Side-chain substitutions in a minibinder for a bacterial DUF302 protein

How can a small helical protein cover a surface where nonpolar side chains alternate with charges, amides and exposed backbone? This site on a bacterial DUF302 domain-containing protein spans helices and strands, and burying its hydrophobic parts also takes water away from polar groups that then need partners. Every structure and outcome described here was computed, not measured.

Target sequence: MLFKLSTDKTVSAAAAALQVAVQANHFGVMQVHNLKETMTKKGVEFIPECLIFEVCQPQQAKKVLEQDMSISTALPCRISIYEEEGKTVLATLKPTTLLAMFNVPQLEVVARDVENTIVKIMKEAASN

Starting binder sequence: SSSSADISPEELQEYIRQSRKLLEEVLEELERDGKDDGKNRELIKWFREAIEANIEMERHLFG

The predicted pose of the binder on its target:
């Protein structure tokens, strides 16, 4: 399932706060996609701001992938920041939900730990 | 591009490099193992591709 937060910050301000929170929690940002910029560059009108952050904790990613390499289809974790109905939303698919699809019960603790940290990161980015 | 009131361009670039360093540390551990293992090779490939994506992000933003 999704975990979602709303904030009064702009998409830009929430993104800057997310960068800080990711680093503070010892995760890394692997890539950021600016969907509006990409669509505009390709000549497609796309009005809402939407940023997609690919984040991971590399040691935890190693543990997961060592157990089941097919989980690479669901990594890295993604946090979206986008405009919705005049608000900024931060959203992610829960790591516990994603990993349950692979039926790897030995990863339940890792998935929970990653999810707890991602939730903490998102709350820090969203808070005033 | 003036959206970074809370983070300077220099800070953002440093965070990108710190993220890369975390990935590189894991890659070094995997390479140090030295085992010619098909599973280990796929894992090394994943981390190499993640590092390449991170480098390309830095070039896109600052190059």
């Amino acid at each position: 399932m999704l975990f979602k937060l709303s904030t009064d910050k702009t998409v830009s301000a929430a993104a800057a706060a997310l960068q800080v929170a990711v680093q503070a929690n010892h995760f890394g940002v692997m890539q950021v996609h600016n969907l509006k910029e990409t669509m505009t560059k390709k000549g497609v009108e796309f009005i809402p701001e939407c940023l997609i952050f690919e984040v991971c904790q590399p040691q935890q990613a190693k543990k997961v992938l060592e157990q089941d390499m097919s989980i690479s289809t669901a990594l890295p974790c993604r946090i979206s920041i986008y405009e919705e109905e005049g608000k900024t939303v931060l959203a992610t698919l829960k790591p516990t939900t994603l990993l349950a699809m692979f039926n790897v019960p030995q990863l339940e603790v890792v998935a929970r730990d990653v999810e707890n940290t991602i939730v903490k990161i998102m709350k820090e980015a969203a808070s005033n | 591009s003036s959206s970074s009131a809370d983070i300077s361009p220099e800070e953002l670039q440093e965070y990108i490099r710190q993220s890369r360093k975390l990935l590189e540390e894991v890659l070094e551990e995997l390479e140090r193992d030295g085992k010619d293992d098909g599973k280990n090779r796929e894992l090394i490939k994943w981390f190499r591709e993640a590092i390449e994506a991170n480098i390309e992000m830095e070039r896109h933003l600052f190059g």

The 63-residue binder met the target with two helices and an N-terminal loop. Each variant was built from, and compared with, the reference, meaning the best design up to that point. Target residues are always identified as such, and all others belong to the binder.

1. L23E in the first helix and L43H in the second had a strongly negative predicted effect, so the starting design remained the reference. L23 had rested against target P58, and L43 against target L65 and E66. The variant could not be placed reliably on the target. Polar groups probably suited these leucine sites poorly, although the substitutions were not tested separately.

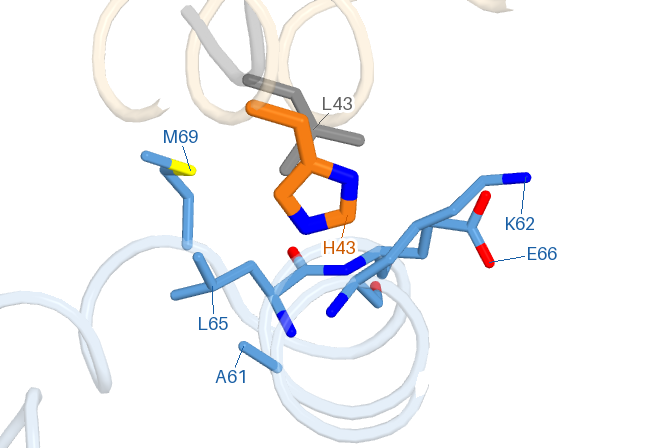
L43H overlaid on the reference pose near target L65, E66 and M69, with the old side chain gray, the new one orange and target residues blue. In every panel, a dashed line is a polar contact in that particular model; only those that persist from model to model count as bonds in the text.

2. For K39N with A53S, both in the second helix, the predicted effect was positive, and this variant became the reference. K39 had lacked a steady partner, and N39 only grazed target L65, E66 and M69. Where A53 had brushed target M30 and Q31, S53 hydrogen-bonded to that glutamine through both side chain and backbone. N54 also gained a backbone hydrogen bond with target M30, and I7 reached target V20. Better pairing with the strand is a plausible cause, though N39 may have contributed.

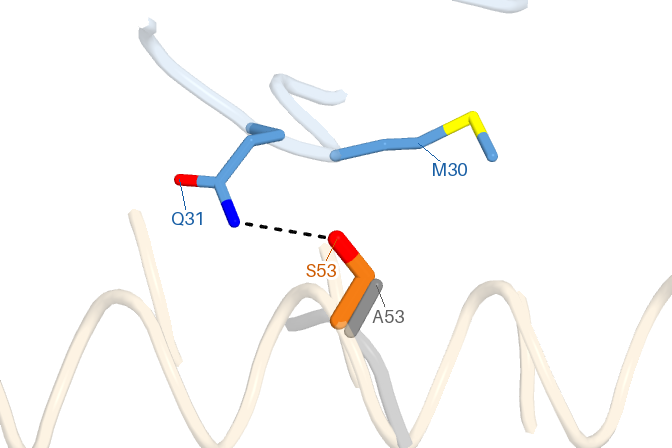
A53S beside target M30 and Q31.

3. Y15L with W46I had a large negative predicted effect. In the first helix, Y15 had covered target Q19, V20 and Q23. In the second, W46 had sat among target M30, A61, L65, M69 and L75. No dependable binding arrangement emerged, perhaps because smaller aliphatic groups could not replace the broad rings.

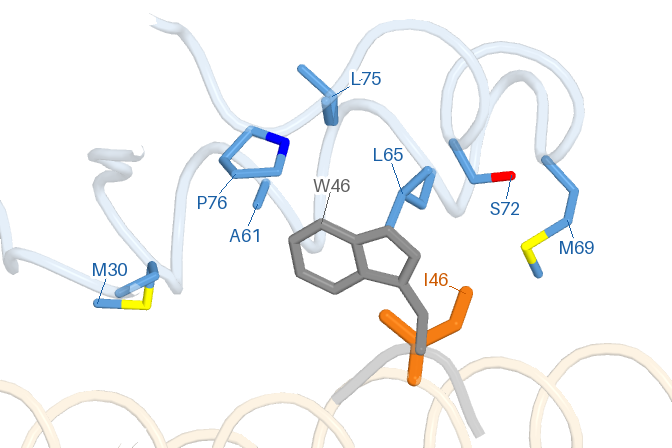
W46I among target M30, A61, L65, M69 and L75.

4. The predicted effect of I7L with L23I was positive, and both were carried forward. In the loop, L7 kept the isoleucine's contact with target A16 but exchanged target V20 for Q19. I23 only skimmed target M30 and P58, whereas leucine had packed against the proline. S53 gained a hydrogen bond to the backbone of target M30. The altered branching may have let the binder settle against the strand, but neither substitution can be credited alone.

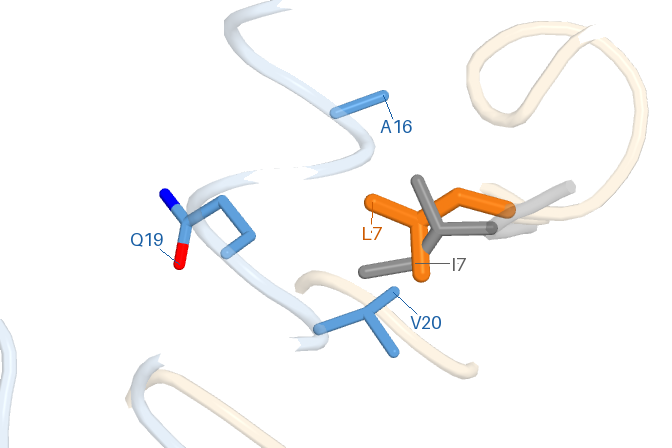
I7L next to target A16, Q19 and V20.

5. Combining L43M and F47A in the second helix gave a strongly negative predicted effect. L43 had touched target L65, and F47 had lain against target P58 and K62. The variant's position on the target was uncertain. Alanine would leave most of the ring's space empty, a likely cost, although the more flexible methionine could also have mattered.

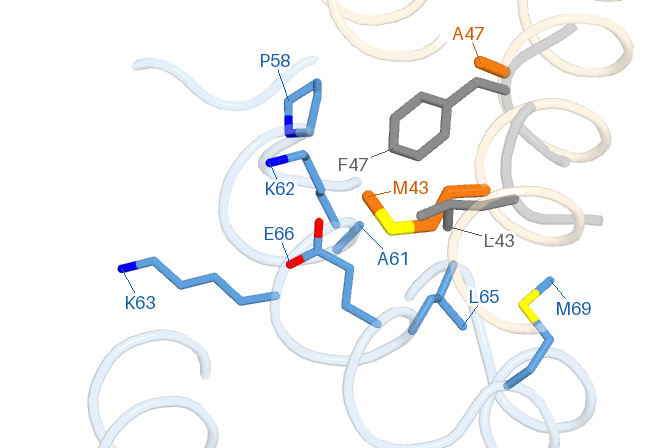
L43M and F47A overlaid on the reference pose near target P58, K62 and L65.

6. L30R with W46L was also strongly negative in its predicted effect, with no reliable complex to inspect. L30, in the first helix, had leaned on target K62, so arginine could have brought like charges together. Leucine at position 46 would fill less of the hydrophobic patch around target M30, L65 and L75, echoing variant 3.

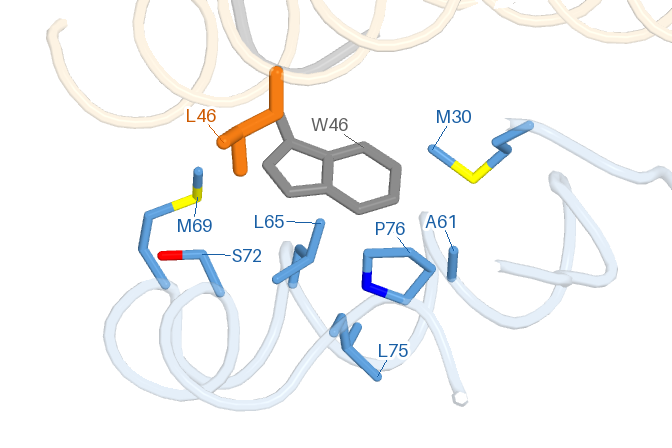
W46L overlaid on the reference pose among target M30, L65, M69 and L75.

7. With L7F and N54F, the predicted effect was negative by a wide margin. L7 had fitted against target A16 and Q19, while N54 in the second helix had hydrogen-bonded to the backbone of target V29 and M30. The new contacts could not be established. Either ring may have been too bulky, and phenylalanine lacks asparagine's hydrogen-bonding amide.

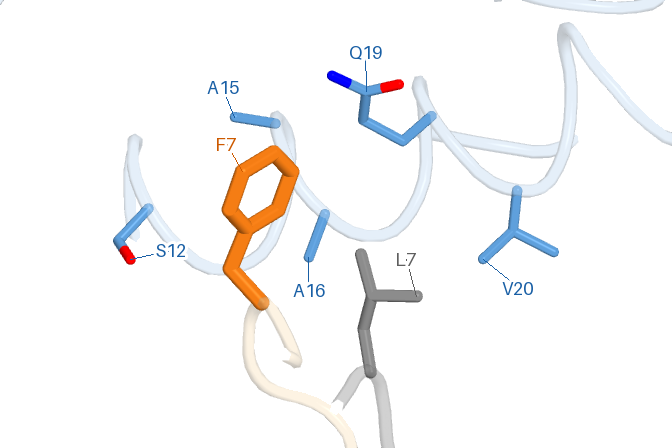
L7F overlaid on the reference pose near target A16, Q19 and V20.

8. N54M alone had a negative predicted effect. Methionine packed against target M30 but gave up the hydrogen bonds to the target backbone at V29 and M30. Nearby, A50 and S53 lost contacts with target M30, and M57 with target V29, although I23 settled onto target M30 and P58. This suggests that polar pairing along the strand was worth more than the added hydrophobic contact.

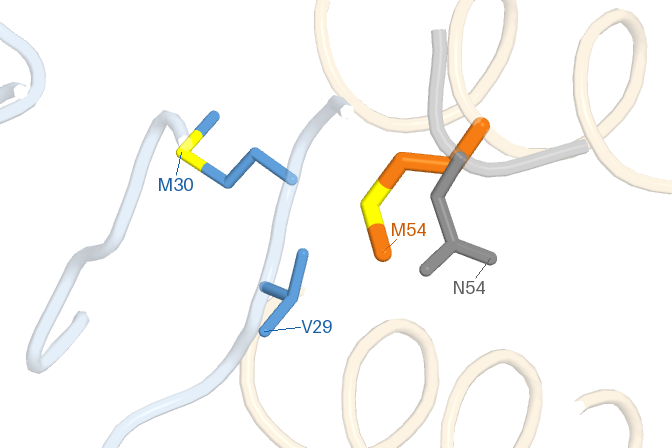
N54M beside target V29 and M30.

9. V26F, a single substitution in the first helix, produced a large negative predicted effect. Valine had nestled among target P58, Q59 and K62, and with phenylalanine the binder found no convincing placement. Both residues are hydrophobic, so size or shape was the likely problem.

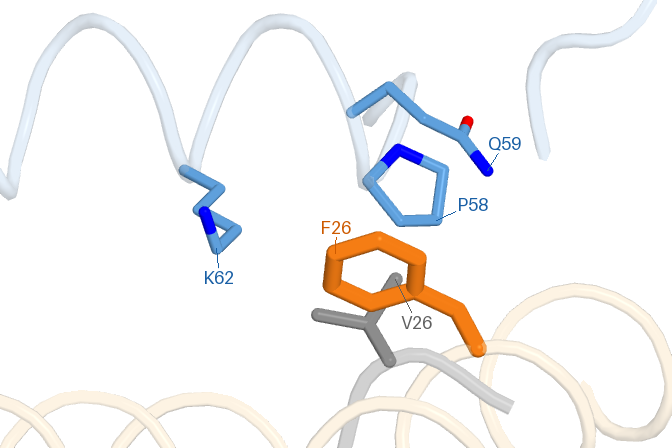
V26F with target P58, Q59 and K62.

10. The predicted effect of I23T with L30E was negative. T23, like isoleucine, made only glancing contact with target M30 and P58. E30 kept the packing against target K62 and added a salt bridge, but lay close to the like charge of target E66. W46 shifted from target M30 to P76, and A50 and S53 also lost contacts with that methionine. Repulsion, or a poorer fit around the polar threonine, may have outweighed the new ion pair.

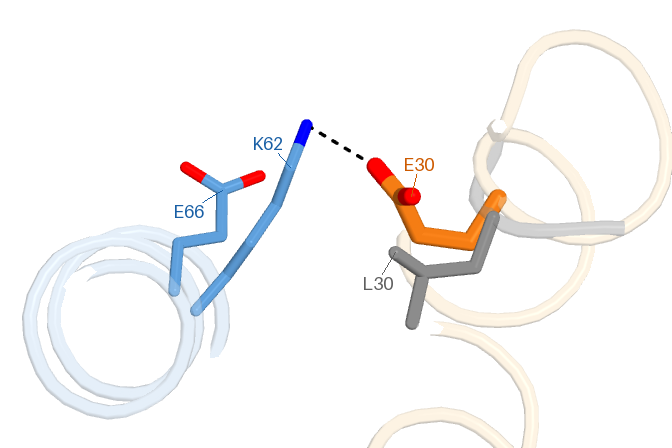
L30E near target K62 and E66.

11. On its own, E29A in the first helix gave a negative predicted effect. Glutamate had hydrogen-bonded to target Q59, whereas alanine made no lasting contact with the target. Loss of that polar link is the simplest explanation.

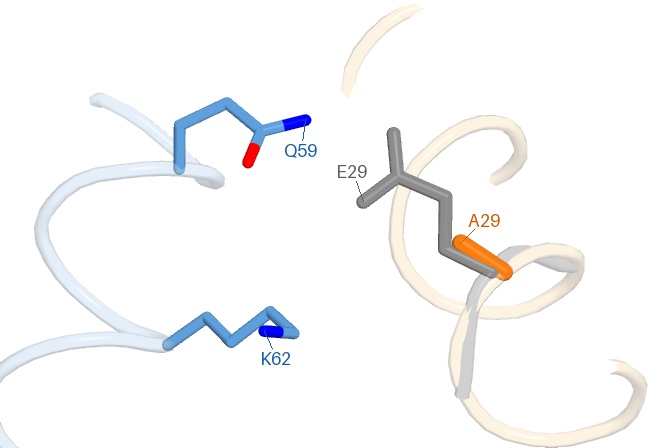
E29A near target Q59 and K62.

12. For Y15I with E29D, the predicted effect was negative. I15 still touched target Q19, V20 and Q23 but lost the backbone hydrogen bond to the last of these. The shorter D29 scarcely reached target Q59, the glutamate's partner. S19 also lost its hydrogen bond to target Q23, while L7 and A50 lost packing. Reduced reach at either substituted position could account for the result.

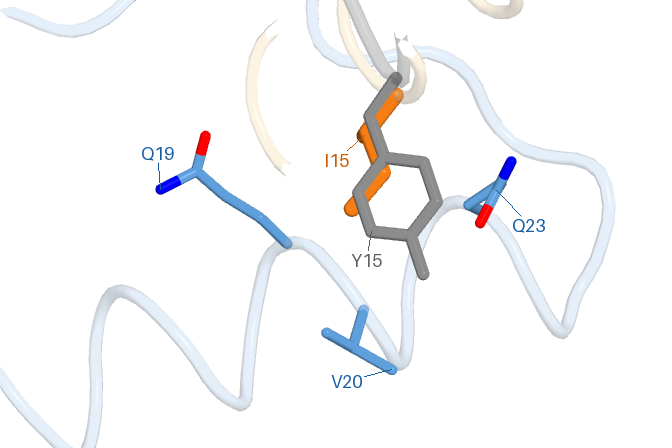
Y15I against target Q19, V20 and Q23.

13. Q18H in the first helix and H60Y in the second had a strongly negative predicted effect. Locally, both looked productive: H18 packed against target Q23, which glutamine had only brushed, and Y60 kept the hydrogen bond to target E37 while adding target K41 as a partner. S4 also met target A17. However, Y15 and S19 lost their hydrogen bonds to target Q23. That disruption may have mattered, but the contacts do not fully explain so large a decline.

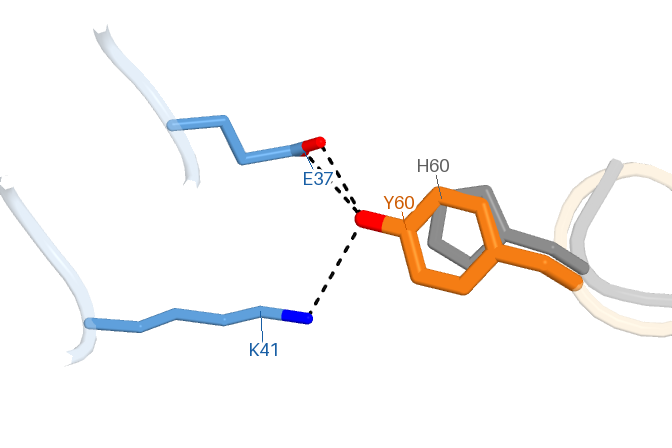
H60Y beside target E37 and K41.

14. Pairing Q18T with F47W led to a large negative predicted effect and left the binding geometry unresolved. Q18 had made little contact with target Q23, whereas F47 had sat against target P58 and K62. Crowding by the larger tryptophan is plausible. So is a cost from threonine, which favors helices less than glutamine does, especially as the previous variant also replaced Q18.

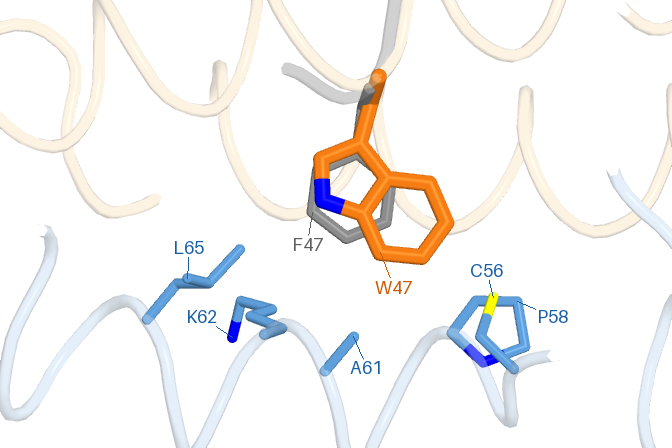
F47W overlaid on the reference pose near target P58, A61, K62 and L65.

15. M57Y in the second helix had a positive predicted effect, making this variant the reference. Methionine had touched target V29, Q31 and V32, and tyrosine retained only the latter pair. A50 packing against target M30 and the S53 hydrogen bond to that residue's backbone also disappeared. A rigid ring may cover the strand better than a flexible chain, but the contacts alone do not explain the gain.

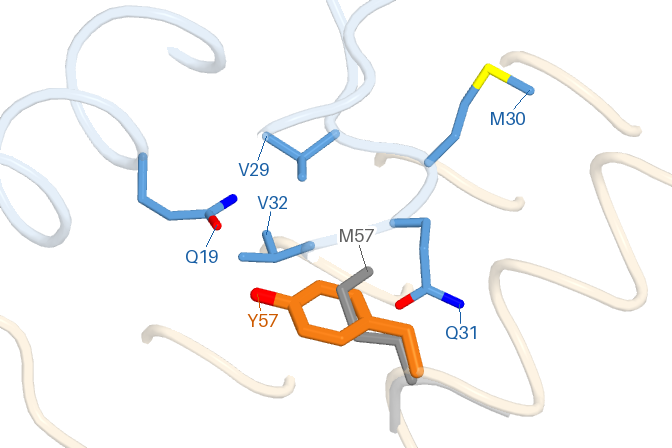
M57Y with target V29, Q31 and V32.

16. The predicted effect of Y15I with Y57Q was strongly negative. I15 retained packing against target Q19, V20 and Q23. Q57 stayed against target V32 and replaced packing on target Q31 with a hydrogen bond. Elsewhere, L12 slipped off target Q19, S53 lost its backbone hydrogen bond to target Q31, and S19 lost its bond to target Q23. That S19 loss also accompanied Y15I in variant 12, suggesting that the tyrosine helped position its neighbors.

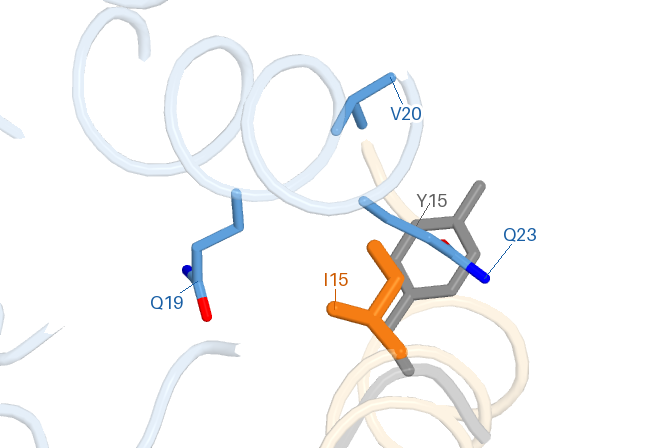
Y15I alongside target Q19, V20 and Q23.

17. L12R and S19L, both in the first helix, gave a large negative predicted effect. R12 hardly met target Q19, against which leucine had packed. L19 spread across target G28, V29, M30 and P58, but could not reproduce serine's hydrogen bonds to target Q23 and the backbone of target V29. Although I23 gained packing on target P58, Y15 left target V20 and S53 lost its bonds to target Q31. The added bulk at position 19 may have displaced a closely fitted polar network.

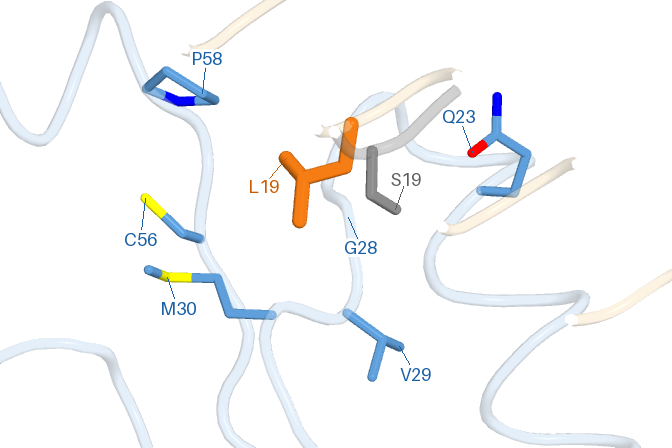
S19L among target Q23, G28, V29, M30 and P58.

Variant 15 was the best design overall. It carried I7L, L23I, K39N, A53S and M57Y, ranked far above the start in the predictions, and had a confidently modelled interface.

Final binder sequence: SSSSADLSPEELQEYIRQSRKLIEEVLEELERDGKDDGNNRELIKWFREAIESNIEYERHLFG

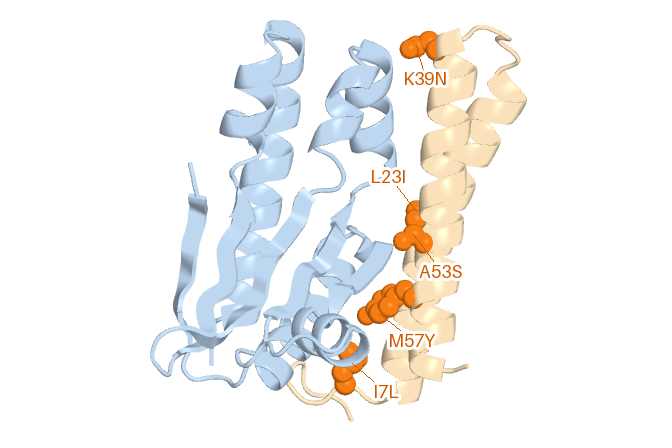
The whole final complex, with the target pale blue, the binder pale orange and side chains that differ from the start as orange spheres.

Against the target's helices, the predictions favor nonpolar side chains of well-matched size. These include tryptophan at 46 for the patch around target A61, L65 and M69, supported by L43, and phenylalanine at 47 with a compact valine at 26 near target P58 and K62. Tyrosine at 15 and leucines at 7 and 12 suit the stretch from target A16 to Q23.

Along the strand from target V29 to V32, the predictions favor small hydrogen-bonding residues, namely serine at 19 and 53 and asparagine at 54, followed by tyrosine at 57. They also favor glutamate at 29, long enough to reach target Q59 and K62. The evidence is most direct at 26, 29, 54 and 57, where single substitutions were compared, while the other preferences are inferred from pairs.

The predictions weigh against shrinking the aromatic residues at 15, 46 and 47, adding bulk at 19 or 26, and placing charged or polar groups at 23, 30 and 43. They also disfavor new contacts gained at the expense of the hydrogen bonds from S19 and N54 to target Q23 and the target backbone at V29.